# Tuning a nanobody against Cu-Zn superoxide dismutase

Cu-Zn superoxide dismutase is an enzyme that converts superoxide into oxygen and hydrogen peroxide. Here it is the target of a 115-residue nanobody, modelled against a patch of beta strands and their neighbouring loops.

Target sequence: MTFSRLLIAALMLASMPAMAAEKVVAVRAISEAGSGKIIGIIKLSDSEQGLVIAPDLAELPPGQRGFHIHENPNCDALEKDGKKVAGLGAGGHYDPARSSRHEGPSGAGHSGDLPALAVAADGSADQPVVASRLKLADVINRAIVIHAGSDNYSDNPLPLGGGGARIACGIIE

Starting nanobody: QLQLVESGGGLVQAGGSMRLSCAASRNVATMLMGWHRQAPGKQRELVAKILEQYTRYADSVKGRFTISRDNTKNTVYLQMNSLKVEDTAVYYCAATELDEIKTYWGQGTQVTVSS

A model of the two together, with the target as the first chain:
């Protein structure tokens, strides 16, 4: 009887997830009016290859979307030049090395520059990406932001890959 | 601490309907709630999940099952229609705290669909 109880306790401990910690982020549509409805979730977890970013999202524009970790845990619209700007509260792309460059997920620029988000023709996004330069701990208390434009992984011809307006945002708490 | 208690399981004929309930011991309005199931000899699989108005379903149950919640009762429901023998499983309620890396599980309720 004591052997069986010890075996069960050991099996219970051994059955605890051996995988890295996970975080589930609620993602909301955003606009100049602020945060709107939830359009889905993003699961974040560590792996040997980096931060795994697993979206389960809907209602996005089809195509490749700019996809970045932003520095501040804030999805609010803020005023700039007398106008409300969607998601400006998130600040810039997460850039702890202060590179001040947008060079894509494999470059030497912002650490927060992720592989672009693939959005299917029906507006859904469910294809995981890996950010090889990040760990879950790096992105706690940051925001994850989806942009209206794409991302050519360069500051040419448009700054910040050409992502433009922020259309969805989740706080990684 | 959060306790989840499933109820409403039992025996049902194929083609029938059943509603499962998951009562939570405290407010779960801000949590990602879900139903999972485990058939004999299989791994536990997601059936449905809900966060506010956001819902997602496994392909195998889409159109037949509906997840819903009543936050005033701290309760999550799974309405199961057009049941098939392959829906036979232990059904578990799950709650995930978005701010923490922790999922709470209920004890499970057996659903048996007979032909």
């Amino acid at each position: 009887m004591t052997f069986s109880r010890l075996l069960i306790a050991a099996l219970m401990l051994a059955s605890m997830p051996a995988m890295a910690a996970e975080k589930v982020v609620a993602v909301r549509a955003i606009s100049e009016a602020g945060s709107g409805k939830i359009i889905g979730i993003i699961k974040l977890s560590d792996s040997e290859q980096g931060l795994v970013i697993a979206p389960d999202l809907a209602e996005l524009p089809p195509g490749q979307r700019g996809f970045h970790i932003h520095e501040n845990p804030n999805c609010d619209a803020l005023e700039k030049d007398g106008k409300k700007v969607a998601g400006l509260g998130a600040g810039g792309h997460y850039d702890p090395a202060r590179s001040s460059r947008h060079e894509g997920p494999s470059g030497a620029g912002h650490s927060g520059d992720l592989p672009a988000l693939a959005v299917a023709a029906d507006g859904s996004a469910d294809q995981p990406v890996v950010a090889s330069r990040l760990k879950l701990a790096d992105v706690i208390n940051r925001a994850i932001v989806i942009h209206a434009g794409s991302d050519n992984y360069s500051d040419n011809p448009l700054p910040l890959g050409g992502g433009g307006a922020r259309i969805a945002c989740g706080i990684i708490e | 601490q959060l306790q989840l208690v499933e109820s409403g399981g039992g025996l049902v004929q194929a083609g029938g309907s059943m509603r499962l309930s998951c009562a939570a011991s405290r407010n779960v309005a801000t949590m990602l709630m879900g139903w999972h199931r485990q058939a004999p000899g299989k791994q536990r699989e997601l059936v449905a999940k809900i966060l506010e108005q956001y819902t997602r379903y496994a392909d195998s149950v889409k159109g037949r099952f509906t997840i819903s919640r009543d936050n005033t009762k701290n309760t999550v429901y799974l309405q199961m229609n057009s049941l098939k023998v392959e829906d036979t499983a232990v059904y578990y309620c799950a709650a995930t705290e978005l701010d923490e890396i922790k999922t709470y599980w209920g004890q499970g309720t057996q659903v048996t669909v007979s032909s």

The target's site combines nonpolar residues, including V24, I38, I39 and I41, with charged ones such as E22, K23, R28, D56 and E173. The nanobody's CDR2 loop covers the target's I38 to I41 stretch and reaches R28 and D56, while CDR3 lies along target residues A21 to V24. Residues are numbered sequentially along each chain, without an antibody numbering scheme.

All structures and outcomes here are computed: each verdict comes from how a predicted interface is rated, and nothing is measured in the lab. Each design is built on, and compared with, the best so far, called the working design.

## Q53->F

Q: In CDR2, the nanobody's Q53 forms a hydrogen bond with the backbone of target I38. What happens with phenylalanine in its place?

A: The design ranks worse than the start. The complex cannot be modelled reliably, but phenylalanine has no polar group to continue that hydrogen bond, which is a plausible cause.

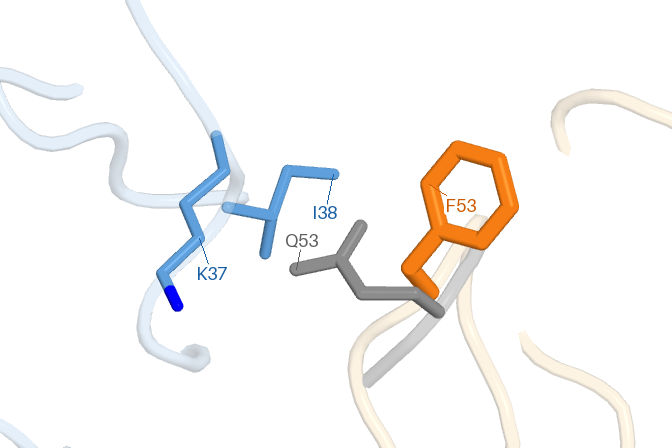
Q53->F beside target K37 and I38, with the old side chain in gray, the new one in orange and target residues in blue. These views use one predicted model apiece and draw its polar contacts as dashes; some don't hold up in repeat predictions, and the text doesn't count them.

## E52->Y

Q: Next door, the binder's E52 makes a salt bridge with target R28 and rests against I38. How does tyrosine fare?

A: This mutation is predicted to be deleterious. Its contacts are uncertain, though a neutral ring would presumably leave the target's arginine without its charge partner.

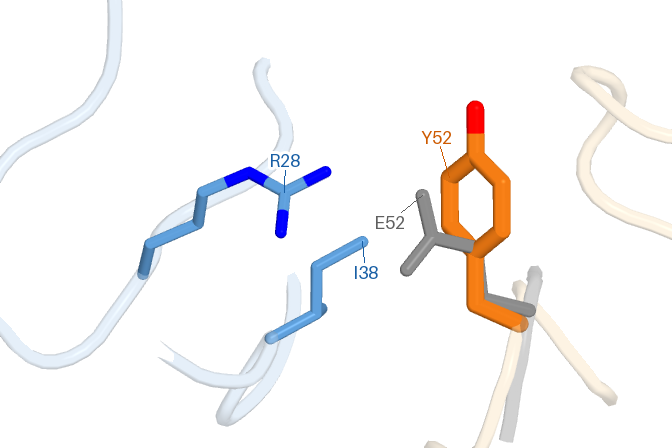
E52->Y with target R28 and I38.

## R56->H

Q: R56 in CDR2 lies against the target's D56 and forms a salt bridge with it. What does histidine do here?

A: It ranks worse, and no dependable binding arrangement emerges. Histidine is shorter than arginine and mostly uncharged at neutral pH, so it probably cannot sustain the ion pair.

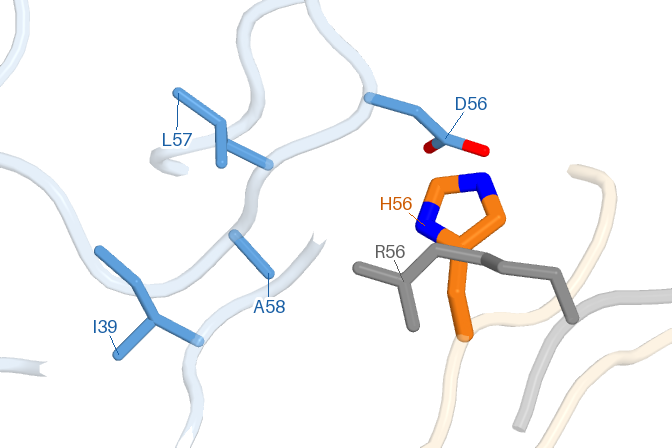
R56->H with target I39, D56, L57 and A58.

## Y54->R

Q: Y54 in CDR2 spreads over target I38, I39, G40 and I41, and hydrogen-bonds to the side chain and backbone of D56. What if it becomes arginine?

A: The change is predicted to be deleterious. The nanobody's placement becomes uncertain, but a flexible, charged side chain seems a poor substitute for a ring on this largely nonpolar surface.

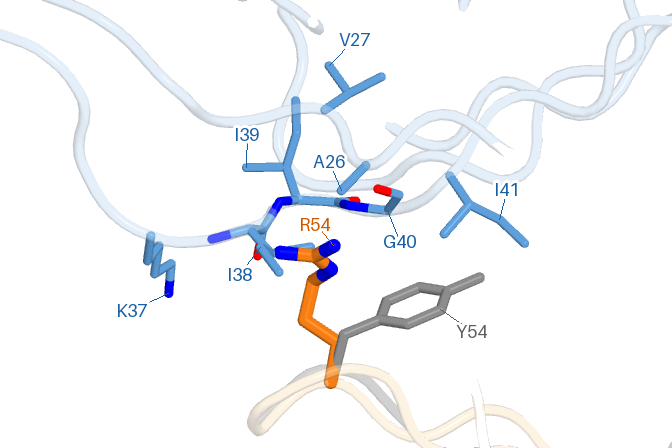
Y54->R laid onto the earlier design's pose, with target A26, V27 and K37 through I41.

## L98->Q

Q: Over in CDR3, L98 touches the target's V24. How does glutamine compare?

A: The design ranks worse, with no trustworthy structure to inspect. Glutamine is close to leucine in size, so the likely problem is a polar amide facing the target's hydrophobic valine.

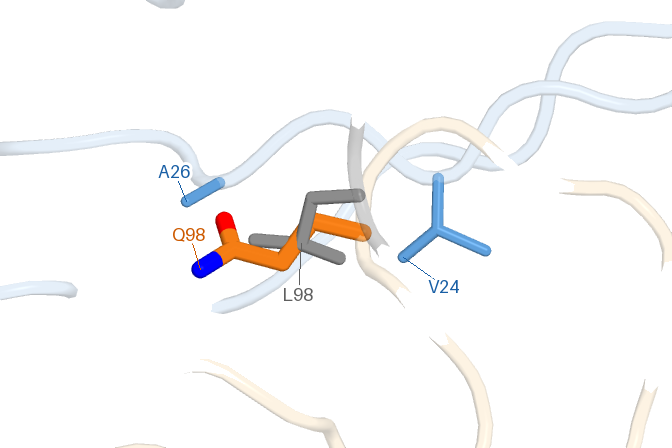
L98->Q near target V24 and A26.

## L98->D

Q: Suppose the same binder leucine, in contact with target V24, becomes aspartate. What follows?

A: Aspartate also ranks worse, and the geometry is again unresolved. Burying a carboxylate means stripping away its water, and valine probably offers nothing to repay that cost.

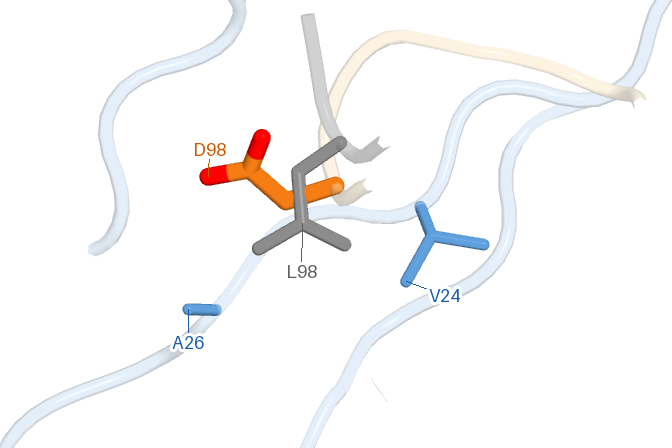
L98->D near target V24 and A26.

## Y54->W

Q: The binder's Y54 covers target I38 through I41 while hydrogen-bonding to D56. What is the effect of tryptophan?

A: It ranks better than the start, and this becomes the working design. W54 covers the same stretch and also leans on target D56, although the hydrogen bonds to that residue disappear. Together with the arginine result, this suggests that a broad aromatic face matters more here than those polar links.

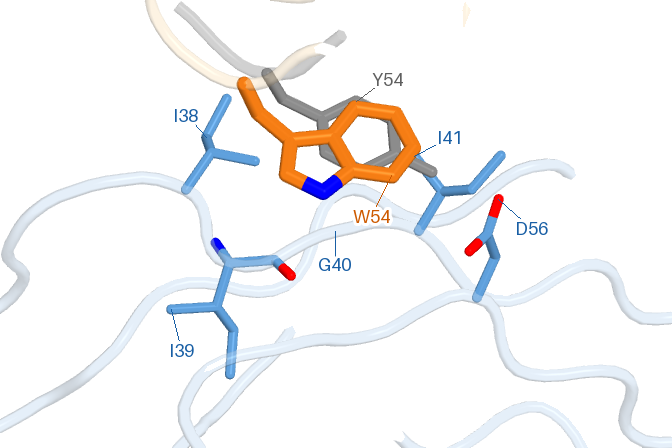
Y54->W with target I38 through I41 and D56.

## L51->M

Q: L51 in CDR2 sits against target I38. How does the design respond to methionine?

A: The mutation is predicted to be deleterious, so leucine stays. There are no reliable contacts to explain why. Both residues are hydrophobic, which hints that leucine's branched shape or lower flexibility matters.

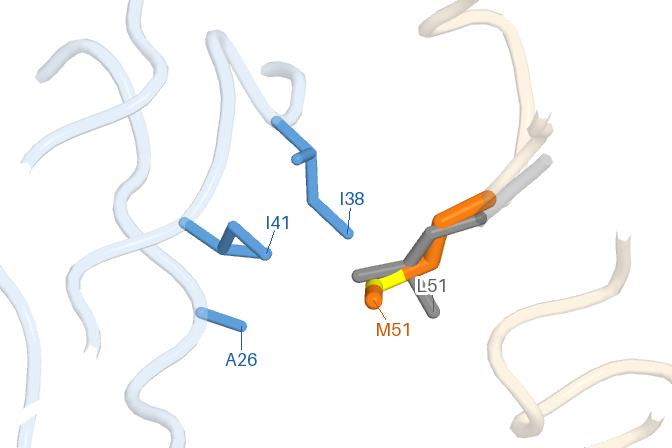
L51->M among target A26, I38 and I41.

## D99->P

Q: D99 in CDR3 uses its backbone to hydrogen-bond with target K23. What happens when proline replaces it?

A: The design ranks far better, and P99 joins W54 in the working design. The proline nestles against target K23 and E173, and its backbone hydrogen-bonds to that of V24. Nearby, the binder's E100 gains a salt bridge with target K23, and its I101 now reaches target V24.

Proline restricts the backbone, so it may hold the loop in a shape that suits this strand. It also removes a negative charge that sits close to target E173 in the starting model. This design cannot separate the two effects.

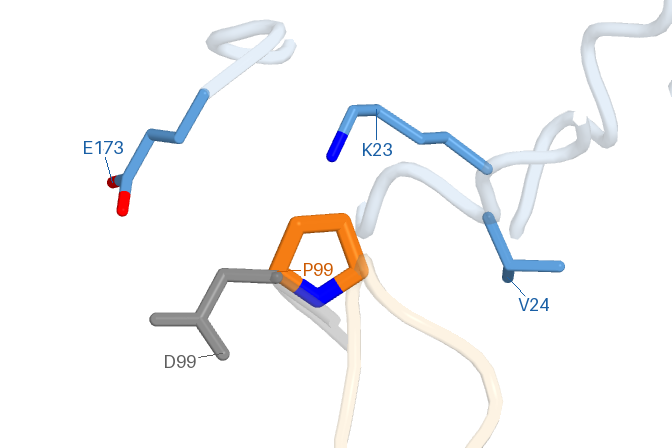
D99->P with target K23, V24 and E173.

## L51->V

Q: Back in CDR2, L51 still meets target I38. What does valine make of that spot?

A: It ranks far worse than the working design. V51 still touches target I38, so the contacts alone do not explain the drop. Valine is shorter and branches closer to the backbone, and may fill the space less well.

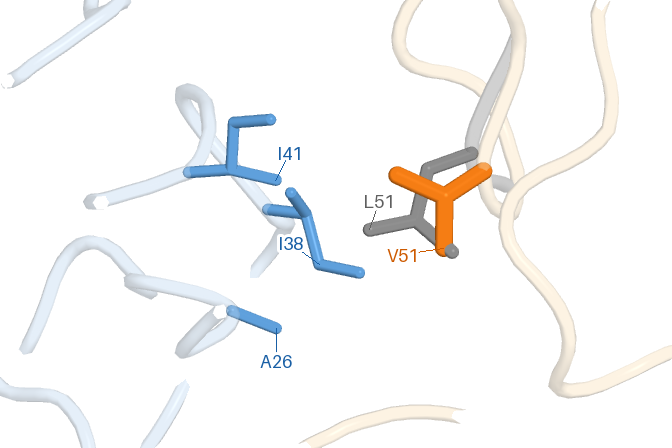
L51->V among target A26, I38 and I41.

## L98->W

Q: The binder's L98, now followed by proline, rests on target V24. How does tryptophan do there?

A: The mutation is predicted to be strongly deleterious. W98 keeps the contact with target V24, but its neighbours lose theirs. The binder's P99 trades its backbone hydrogen bond with target V24 for one with K23, E100 loses its salt bridge to target K23, and I101 leaves target E22. The bulky ring appears to disturb how the loop sits.

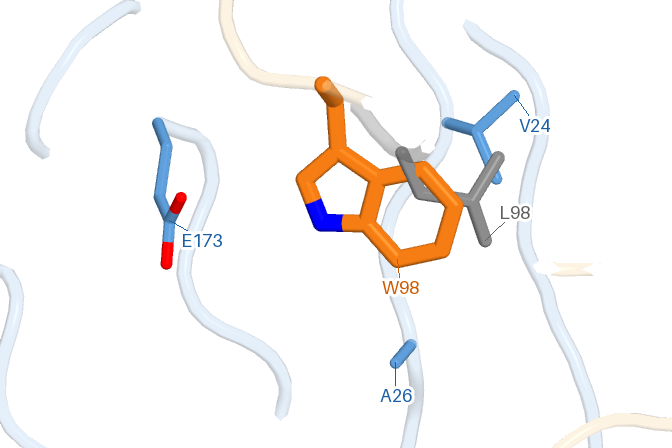
L98->W with target V24, A26 and E173.

## Q53->I

Q: In the working design, Q53 lies against target K37 and hydrogen-bonds to the backbone of I38. What if it becomes isoleucine?

A: The design ranks worse. I53 stays in touch with target K37, but the hydrogen bond is gone. As with phenylalanine, the result points to a need for a polar side chain that can engage the target's backbone.

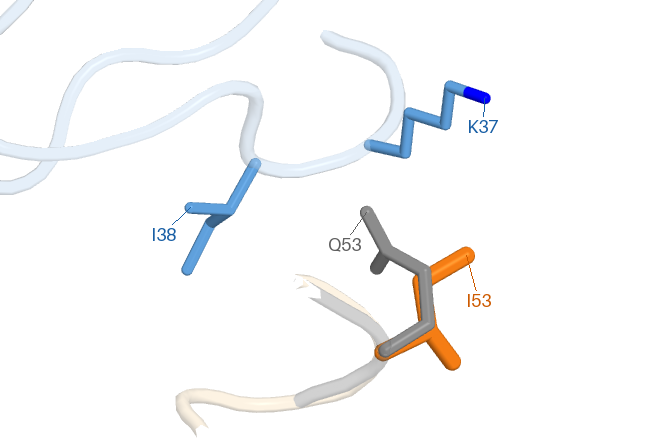
Q53->I beside target K37 and I38.

## E52->W

Q: The nanobody's E52 pairs with target R28 and contacts I38. Where does tryptophan land?

A: It ranks far worse, and the prediction does not settle on a credible complex. The salt bridge is impossible without the acid, and the large ring may also be hard to accommodate.

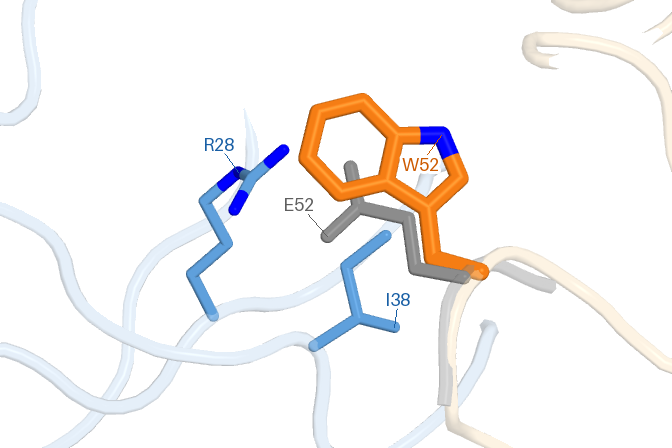
E52->W with target R28 and I38.

## L98->M

Q: What happens if methionine takes over from the binder's L98, against target V24?

A: The swap is predicted to be neutral, and the working design keeps leucine. M98 preserves the contact with target V24. Alongside glutamine, aspartate and tryptophan, this suggests that the position calls for a medium-sized hydrophobic residue, with some freedom in shape.

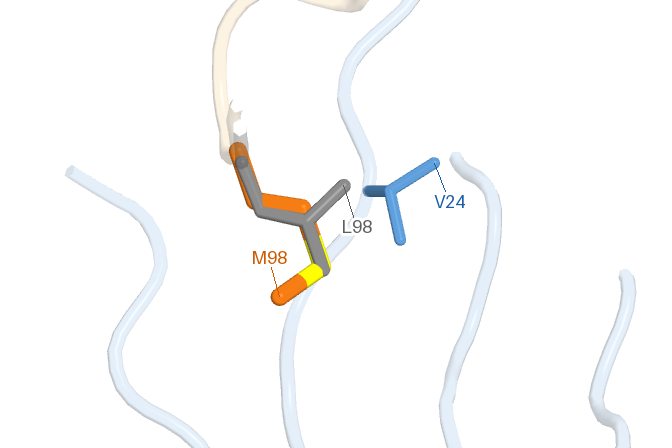
L98->M next to target V24.

## I101->A

Q: I101 in CDR3 runs along target E22, K23 and V24. How does alanine compare?

A: This mutation is predicted to be beneficial and is carried into the working design. A101 touches only target E22, so the contacts give no direct explanation. Perhaps a small side chain lets the loop settle more easily, or puts less greasy surface beside the target's charged E22 and K23.

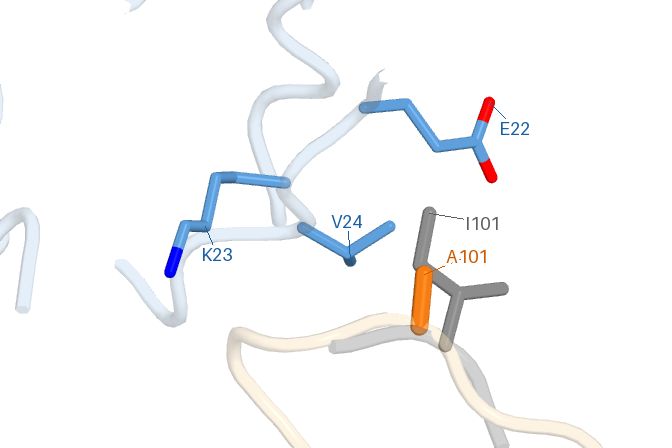
I101->A along target E22, K23 and V24.

## L51->P

Q: The binder's L51 leans on target I38. What does proline do at this position?

A: The design ranks far worse, leaving no reliable picture of the interface. Proline lacks leucine's reach and removes a backbone NH, so it may both spoil the fit and distort CDR2. The contrast with binder position 99 suggests that its rigidity helps only where the backbone suits it.

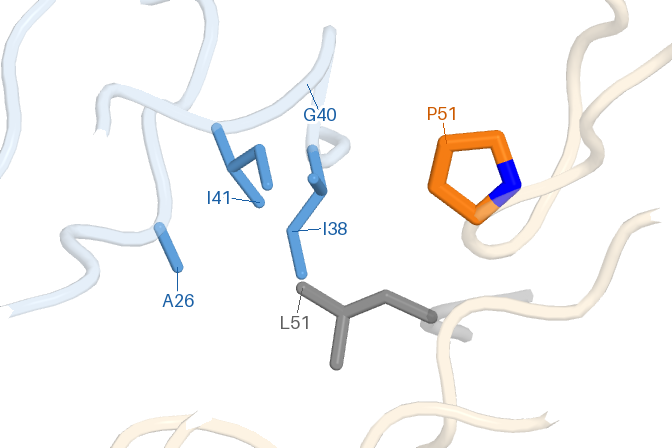
L51->P among target A26, I38, G40 and I41.

## E52->H

Q: E52 in CDR2 holds its salt bridge to target R28 and its contact with I38. What is the outcome with histidine?

A: The mutation is predicted to be deleterious, so glutamate remains. H52 still meets target I38, but the salt bridge is lost, and the binder's Q53 no longer touches target K37. All three rings tried here lack glutamate's negative charge, which is the simplest shared explanation.

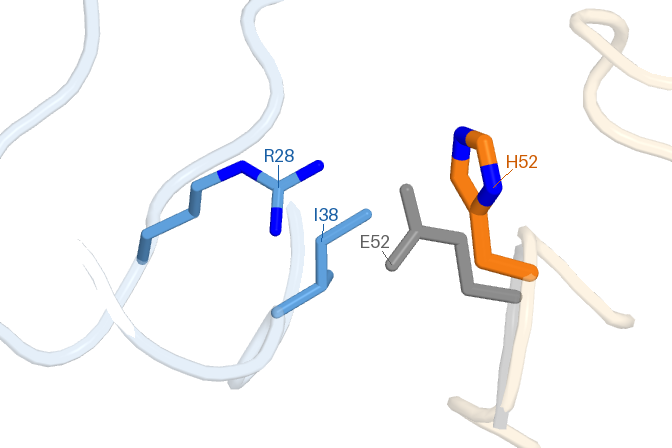
E52->H with target R28 and I38.

## The resulting design

The best design overall is Y54->W/D99->P/I101->A. It ranks far better than the start, and its interface is predicted with confidence.

Final nanobody: QLQLVESGGGLVQAGGSMRLSCAASRNVATMLMGWHRQAPGKQRELVAKILEQWTRYADSVKGRFTISRDNTKNTVYLQMNSLKVEDTAVYYCAATELPEAKTYWGQGTQVTVSS

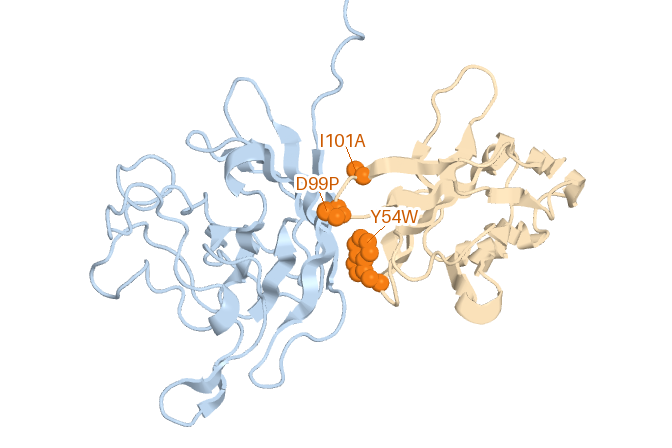
The whole final complex, with the target in pale blue, the nanobody in pale orange and the side chains of Y54->W/D99->P/I101->A as orange spheres.

## What this target wants from a binder

In CDR2, the predictions favor close nonpolar packing flanked by matched charges. Binder position 54 does best with tryptophan, which covers target I38 through I41 and, in the final model, hydrogen-bonds to the backbone of I39. Position 51 prefers leucine against target I38, and position 53 prefers glutamine, which bonds to that residue's backbone. The binder's E52 pairs with target R28, while its R56 and K49 pair with target D56, though K49 is untested.

In CDR3, they favor leucine or methionine at 98 against target V24, proline at 99 beside target K23 and E173, and a small alanine at 101 near target E22.

The predictions argue against giving up the charges at binder positions 52 and 56, making 53 nonpolar, putting arginine at 54, or exchanging L51 even for a similar hydrophobic residue. At 98, they disfavor polar, acidic and very bulky side chains.